Interviewer: What is the target, and where does the binder sit?

Designer: The target is phosphoserine phosphatase, the enzyme that converts phosphoserine to serine. A 78-residue minibinder lies across a surface made of helices, strands and loops. All structures and binding effects here come from computation, not measurement.

Interviewer: The target sequence is: MIKLCVFDFDATLMDGETIDILATAHGKGNQISEITRYAMAGELDFFESLQKRVSFLKGMSYKKVLELGSTLPLMHGAHELIQYLKSKNIQIVIFSGGFHEGIDPAMQKLGINLGFANYLHHKNDILTGLIGGEIMFSNSKGLMLQRLKSFLNLKTDEVMCVGDGANDLAMFNESGLKIAFCAKEILRSQADICIDIKDLKEIIKVI

The starting binder is: MSEEEKERKEQLKIAKKLKKELKKLLRDNPPFVKNEDGEIVLVDADGEELPEDEGKDHADFAFGFLDRIPDKLEKLVK

In silico complex, binder last:
Amino acid sequence: MIKLCVFDFDATLMDGETIDILATAHGKGNQISEITRYAMAGELDFFESLQKRVSFLKGMSYKKVLELGSTLPLMHGAHELIQYLKSKNIQIVIFSGGFHEGIDPAMQKLGINLGFANYLHHKNDILTGLIGGEIMFSNSKGLMLQRLKSFLNLKTDEVMCVGDGANDLAMFNESGLKIAFCAKEILRSQADICIDIKDLKEIIKVI
Amino acid sequence: MSEEEKERKEQLKIAKKLKKELKKLLRDNPPFVKNEDGEIVLVDADGEELPEDEGKDHADFAFGFLDRIPDKLEKLVK
Repeated sequence: MIKLCVFDFDATLMDGETIDILATAHGKGNQISEITRYAMAGELDFFESLQKRVSFLKGMSYKKVLELGSTLPLMHGAHELIQYLKSKNIQIVIFSGGFHEGIDPAMQKLGINLGFANYLHHKNDILTGLIGGEIMFSNSKGLMLQRLKSFLNLKTDEVMCVGDGANDLAMFNESGLKIAFCAKEILRSQADICIDIKDLKEIIKVI
Repeated sequence: MSEEEKERKEQLKIAKKLKKELKKLLRDNPPFVKNEDGEIVLVDADGEELPEDEGKDHADFAFGFLDRIPDKLEKLVK
């Protein structure tokens, strides 16, 4: 019986890539989007490129970042899936290599109480181009889930994960039910279930 | 000690271990290095030390959030 569901955020609970949205508003969209695409496909290490991609945001207003973060588009079916999981007493956590500036407003809208991500460093309302936080490295999601299972006294087969990209492989390795949602090939090959319809309600049918 | 107190104490140990492991990962990976004085400082992509105020402020920023992990995890048991 599943007791914990861990979600990726970008391209999973949120319909897009947060860093690309920020970069476009800052006039740097072209510089970042290719790097992000290769990283999510596993052709470039997501976390090695993270500092470089964030560096393109240097000079952006932090107030603008918070504004954009509060309006991120949620994935179709996200509210329905979260409501369903709550009705089954399944705990919900977000693990994101992205930013609290994006996931925190989404968590409030979805009624999710816990998420782990990074923060955009800023000084005097201006992004410095630096990053810090909880999910900085390729093994962070795996280490986090390993300790979270111990903290909650959960077996691996009581944990499910939902993600779309190479940066979700580490948490898949620590979970019992692995769902690839409209995912890159590298993740699909490791998944128990692939959902190819871009609607999170489809996950309800298979859990 | 009650069963509840024993369980809570064990959960706190696990949360503190996670905090310590994440701090070690952050400390052991670029862009954090030790300078000639033994201080942990940040370097840019070319390996050049960041200005003192920026580098120290970013290091405090990057590590500071990890101190709150035990409190964050306690939310799952309430």

What happens with Leu76→His, in the binder's second helix?

Designer: Leu76 rests against the target's Val93, Leu114, Leu148 and Leu152, and its backbone hydrogen-bonds to Gln91. The mutation is a large predicted loss against the parent, meaning the best design so far. No reliable binding arrangement emerges, probably because polar histidine suits this greasy patch poorly.

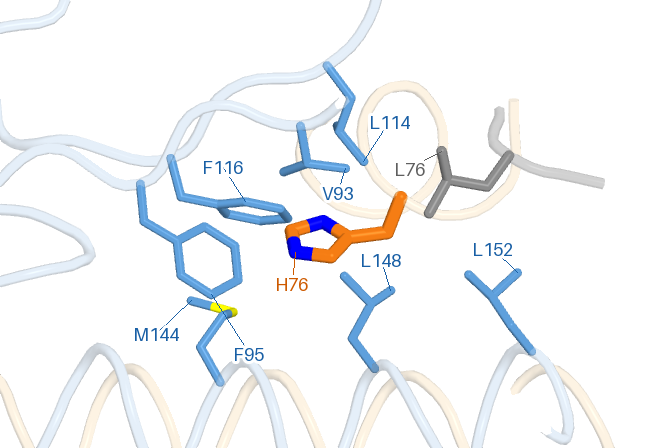
Leu76→His on the parent's pose, with the old side chain gray, the new one orange, and target residues including Leu114, Leu148 and Leu152 blue. Each close-up shows one of several predicted models, with close polar atoms joined by dashes; the discussion ignores those that don't recur across predictions.

Interviewer: And Glu10→Arg, in the first helix?

Designer: Glu10 has no consistent contact with the target. The mutation is predicted to improve binding, and this variant becomes the parent. Arginine hydrogen-bonds to the backbone of target Ser150 and Phe151, although some packing elsewhere disappears. The benefit may come simply from removing a negative charge near the backbone oxygens at the end of a target helix.

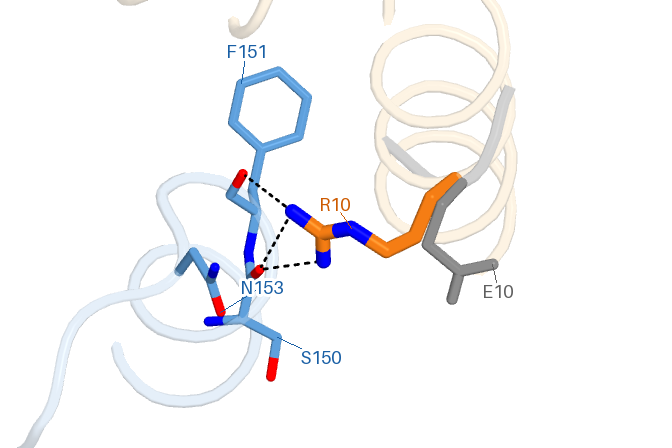
Glu10→Arg beside target Ser150, Phe151 and Asn153.

Interviewer: What about Asp57→Tyr together with Phe65→Leu?

Designer: Both are in the second helix, where Asp57 hydrogen-bonds to target His121 and Phe65 lies against Tyr119. The pair badly underperforms the parent in silico and cannot be placed with confidence. A lost polar bond or reduced aromatic packing could be responsible, but this step cannot separate them.

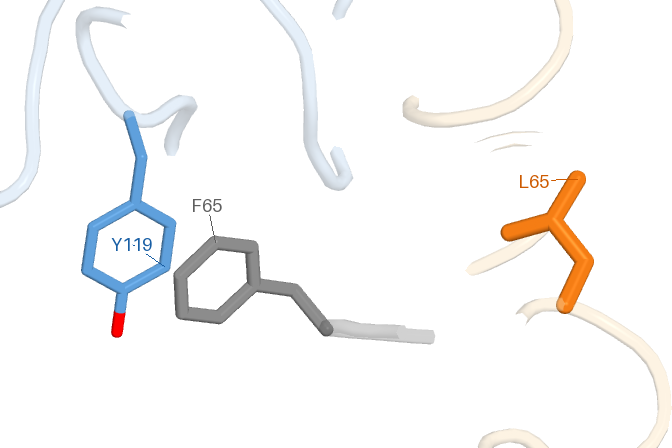
Phe65→Leu on the parent's pose, beside target Tyr119.

Interviewer: Suppose Asp57→Gln comes with Lys72→Leu.

Designer: Asp57 bonds to target His121. Further along that helix, Lys72 touches the target's Leu114 and Phe116, hydrogen-bonds to the Gly115 backbone and forms a salt bridge with Glu134. The combination is predicted to impair binding severely, leaving no dependable pose. Leucine cannot make lysine's polar interactions, a plausible cause, though Gln57 may contribute.

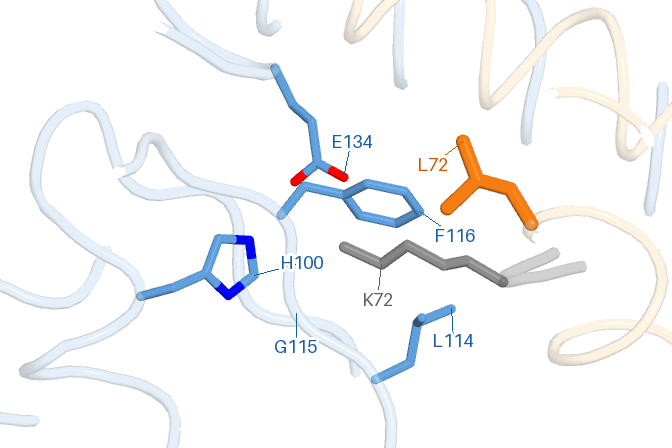
Lys72→Leu on the parent's pose, near target Leu114, Gly115, Phe116 and Glu134.

Interviewer: How does Asp44→Ser fare?

Designer: Asp44 sits in a binder loop and only grazes target Gln51. The step brings a large predicted loss. Serine grazes the same residue, while binder Asp57 trades its hydrogen bond to target His121 for a salt bridge with Lys123. That shift might matter, but the local contacts do not explain the result.

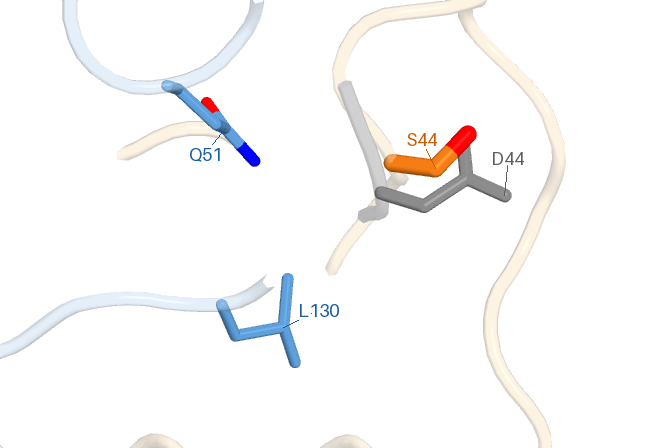
Asp44→Ser near target Gln51 and Leu130.

Interviewer: What does His58→Tyr do?

Designer: His58, in the second helix, contacts the target's His121 and Leu130 and hydrogen-bonds to the Ile131 backbone. Tyrosine outperforms it in silico and is carried forward. It keeps those interactions and adds packing against Ile131 and Gly132, while binder Pro30 gains a backbone hydrogen bond to target Gln51. The larger ring probably covers this loop surface more fully.

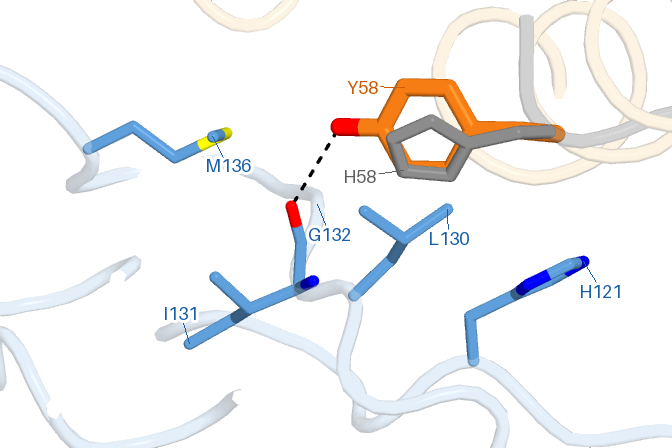
His58→Tyr among target His121, Leu130, Ile131 and Gly132.

Interviewer: And Leu22→Gln, in the first helix?

Designer: Leu22 has only light contact with target Glu134, Leu143 and Met144. Replacing it is predicted to diminish binding sharply. The binder adopts a different pose, with glutamine hydrogen-bonding to the target's Glu134 and Gly115 backbone. Leucine may help seat the helix, and new hydrogen bonds need not compensate for disturbing that fit.

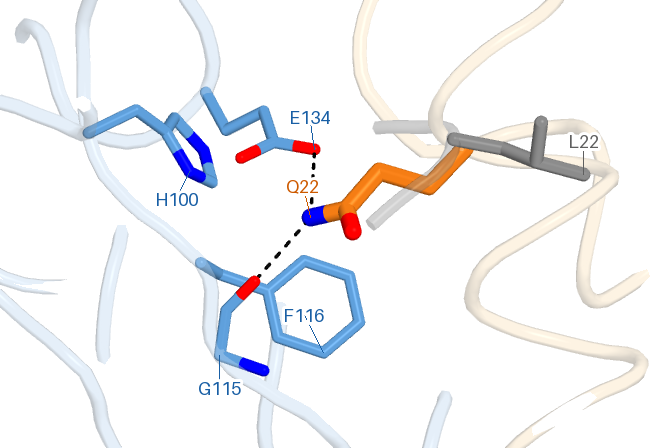
Leu22→Gln with the parent laid onto the new pose, near target Gly115, Phe116 and Glu134.

Interviewer: What comes of Gln11→Trp?

Designer: Gln11, in the first helix, leans on target Phe151 and hydrogen-bonds to its backbone. The predicted loss is large, and the variant has no convincing placement. The bulky, rigid indole may be unable to fit while preserving that bond.

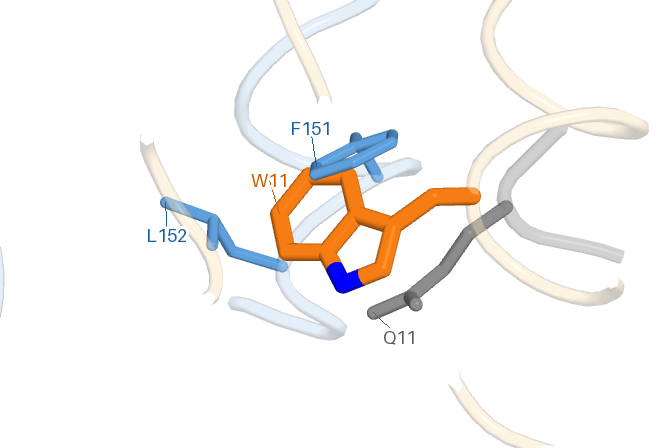
Gln11→Trp on the parent's pose, beside target Phe151 and Leu152.

Interviewer: How about Val43→Met?

Designer: This loop valine just brushes target Leu130. Predicted binding is essentially unchanged, so the parent stays. Methionine is equally peripheral. Binder Ala45 picks up contacts with target Ser55 and Gly129, and binder Asp46 forms a salt bridge with target Lys58, but these additions bring no evident benefit.

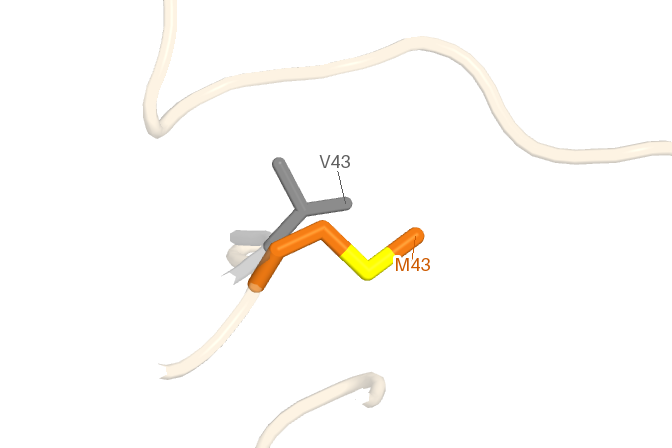
Val43→Met, with no target residue close enough to draw.

Interviewer: What if Leu42→Val accompanies Leu76→Phe?

Designer: Leu42, on a binder strand, skims target Leu130. In this parent, Leu76 contacts the target's Leu114, Leu148 and Leu152, with its backbone bonded to Gln91. Together the mutations are predicted to boost binding, and both are kept.

Val42 still only skims Leu130. Phe76 gives up the hydrogen bond and Leu148 but spreads across target Gln91, Asn113, Leu114 and Leu152. Binder Leu73 now reaches target Leu114, while binder Ile69 loses its packing. A broad nonpolar ring plausibly suits this patch, although neither mutation is tested alone.

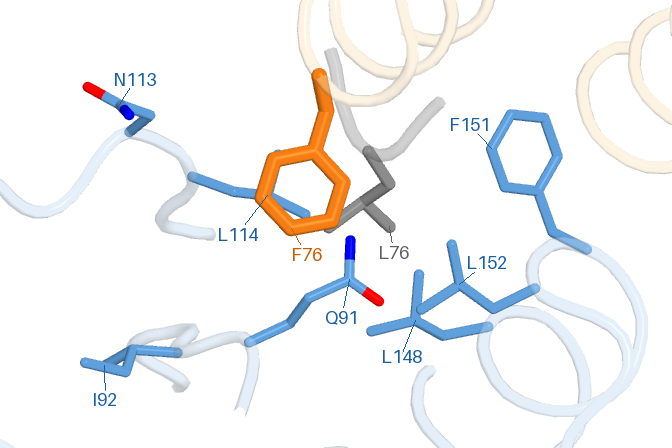
Leu76→Phe among target Gln91, Asn113, Leu114 and Leu152.

Interviewer: What is the effect of Leu25→Ser?

Designer: Leu25, in the first helix, sits against target Phe137. The serine variant underperforms by a wide margin in silico. It hardly reaches that ring, and binder Lys17 loses its packing against target Arg147. A small polar side chain probably leaves Phe137 poorly covered.

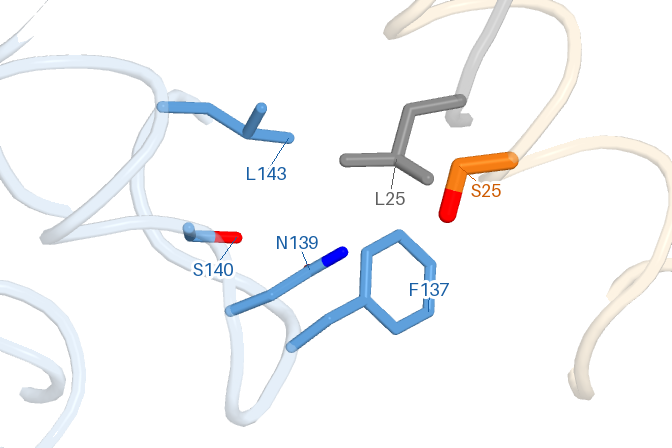
Leu25→Ser near target Phe137, Asn139 and Leu143.

Interviewer: And Arg10→Ile?

Designer: Arg10 hydrogen-bonds to the backbone of target Ser150 and Phe151. The variant is about level with the parent in silico, so arginine stays. Isoleucine makes no lasting target contact, which suggests that those bonds are dispensable and that the earlier gain owes more to removing glutamate.

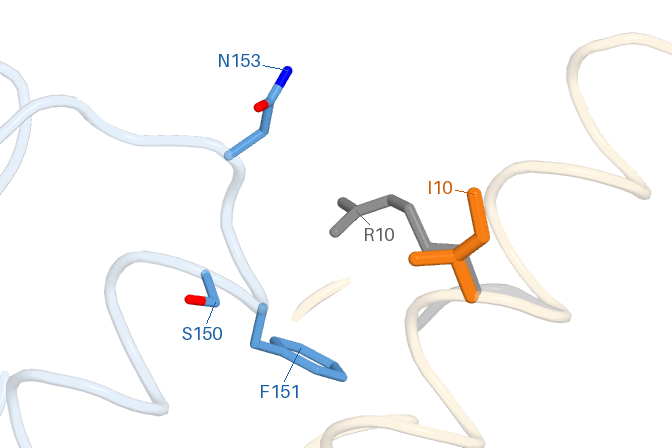
Arg10→Ile beside target Ser150, Phe151 and Asn153.

Interviewer: How do Asp57→Asn and Lys72→Arg fare together?

Designer: Asp57 bonds to target His121, while Lys72 engages target Leu114, Gly115, Phe116 and Glu134. There is no appreciable predicted change, and neither is adopted. Asn57 keeps the His121 bond and touches Lys123. Arg72 loses the Leu114 contact but retains the Gly115 bond, Phe116 packing and Glu134 salt bridge. Preserving the polar interactions probably explains why this pair is tolerated, unlike glutamine with leucine.

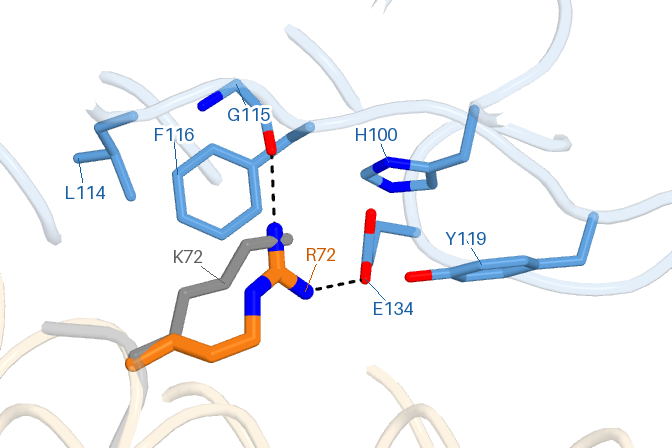
Lys72→Arg near target Leu114, Gly115, Phe116 and Glu134.

Interviewer: What about Gln11→Arg with Asp57→Glu?

Designer: Gln11 touches target Phe151 and bonds to its backbone, and Asp57 bonds to target His121. This step is predicted to impair binding greatly. The pose changes, with Arg11 retaining the Phe151 interactions and Glu57 finding no stable partner. Glutamate's extra length may spoil the His121 geometry, but arginine could also drive the shift.

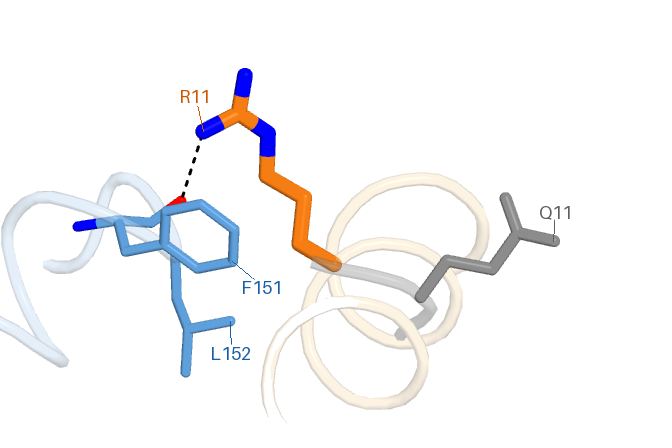
Gln11→Arg with the parent laid onto the new pose, beside target Phe151 and Leu152.

Interviewer: What happens with Leu18→Glu?

Designer: Leu18, in the first helix, nestles against target Met144 and Arg147. The result is a large predicted loss, with no trustworthy pose. Although glutamate could in principle pair with Arg147, burying its charge beside methionine probably costs more than that would return.

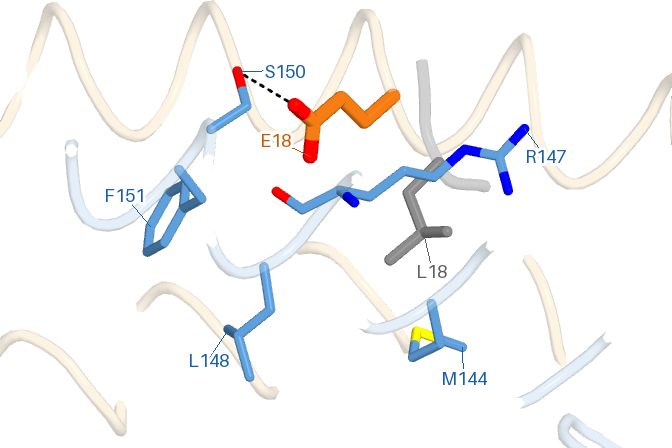
Leu18→Glu on the parent's pose, near target Met144, Arg147 and Leu148.

Interviewer: And Leu66→Ile, in the second helix?

Designer: Leu66 contacts target Glu134. Predicted binding stays about the same, and leucine is retained. Isoleucine only brushes target Gly133, so the exact packing here seems to matter little.

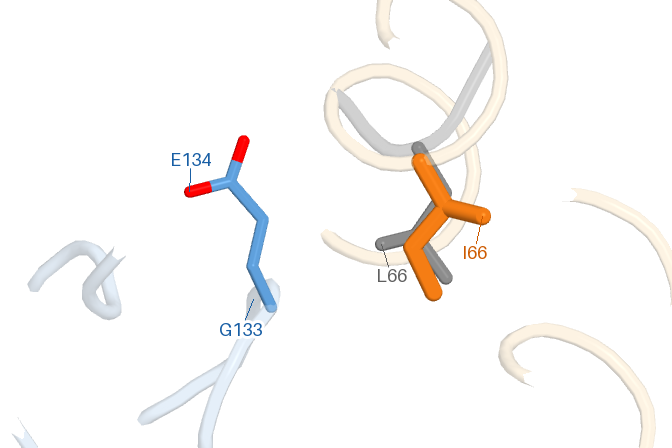
Leu66→Ile beside target Gly133 and Glu134.

Interviewer: Suppose Asn29→Tyr is paired with Phe76→Tyr.

Designer: Asn29, in a loop, touches target Phe137, while Phe76 covers target Gln91, Asn113, Leu114 and Leu152. The pair is predicted to diminish binding heavily. Tyr29 scarcely reaches target Gly133, and Tyr76 has no persistent contact. An added hydroxyl may be unwelcome in the nonpolar patch, echoing histidine there, but Tyr29 could share the blame.

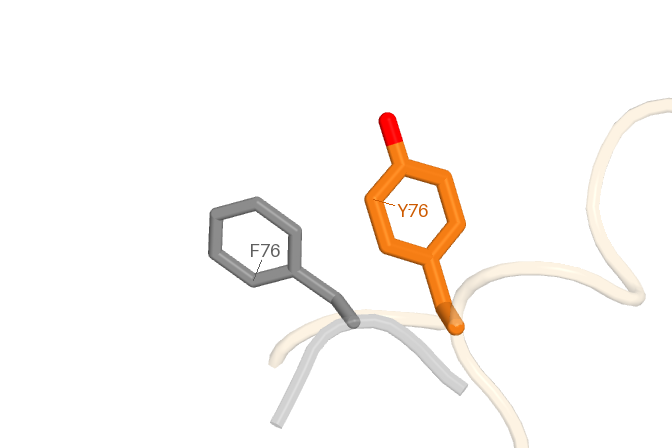
Phe76→Tyr with the parent laid onto the new pose and no target residue close enough to draw.

Interviewer: What do Phe61→Met and Phe65→Leu do together?

Designer: In the second helix, Phe61 lies against target Tyr119, Leu120 and His121, and Phe65 against Tyr119. The variant roughly matches the parent in silico and is not kept. Met61 contacts target His121 and Gly132, while Leu65 still meets Tyr119, so nonpolar bulk may suffice without aromatic rings. This also points toward Asp57→Tyr as the trouble in the earlier pairing with Leu65, though the backgrounds differ.

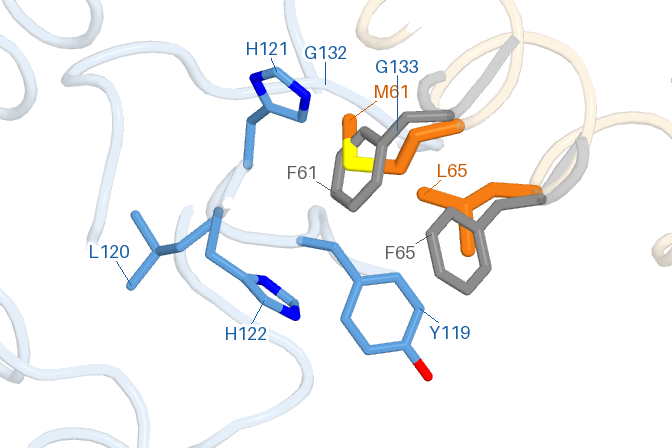
Phe61→Met and Phe65→Leu near target Tyr119, Leu120, His121 and Gly132.

Interviewer: Which design comes out best overall?

Designer: The one carrying Glu10→Arg, Leu42→Val, His58→Tyr and Leu76→Phe. It far outperforms the starting binder in silico, and its interface is predicted with confidence.

Its sequence is: MSEEEKERKRQLKIAKKLKKELKKLLRDNPPFVKNEDGEIVVVDADGEELPEDEGKDYADFAFGFLDRIPDKLEKFVK

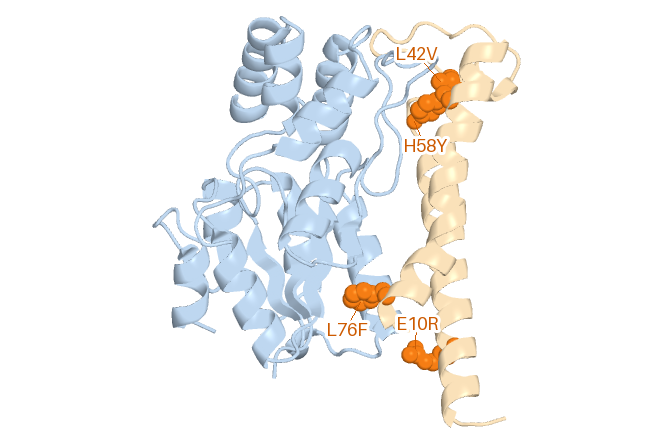
The whole final complex, with the target pale blue, the binder pale orange and side chains that differ from the start as orange spheres.

Interviewer: So what does this target want from a binder?

Designer: The predictions favor two helices presenting nonpolar side chains, with well-placed polar groups alongside. On the first helix, they favor Leu18 against target Met144 and Arg147, Leu25 against Phe137, and leucine at 22 despite its light contacts. Gln11 suits the target's Phe151 backbone, while position 10 accepts arginine or isoleucine and seems better without glutamate.

On the second helix, they favor tyrosine at 58 against the target loop around Ile131, and a nonpolar residue at 76 against target Leu114 and Leu152, with phenylalanine in the best design. Paired mutations suggest a short hydrogen-bonding residue at 57 for target His121 and a positive one at 72 for Gly115 and Glu134. Binder positions 61, 65 and 66 tolerate some nonpolar alternatives.

The predictions argue against the polar replacements at binder positions 18, 22, 25 and 76, tryptophan at 11 and, less certainly, longer side chains at 57. They also favor keeping Asp44 over serine, even though its direct contacts do not show why.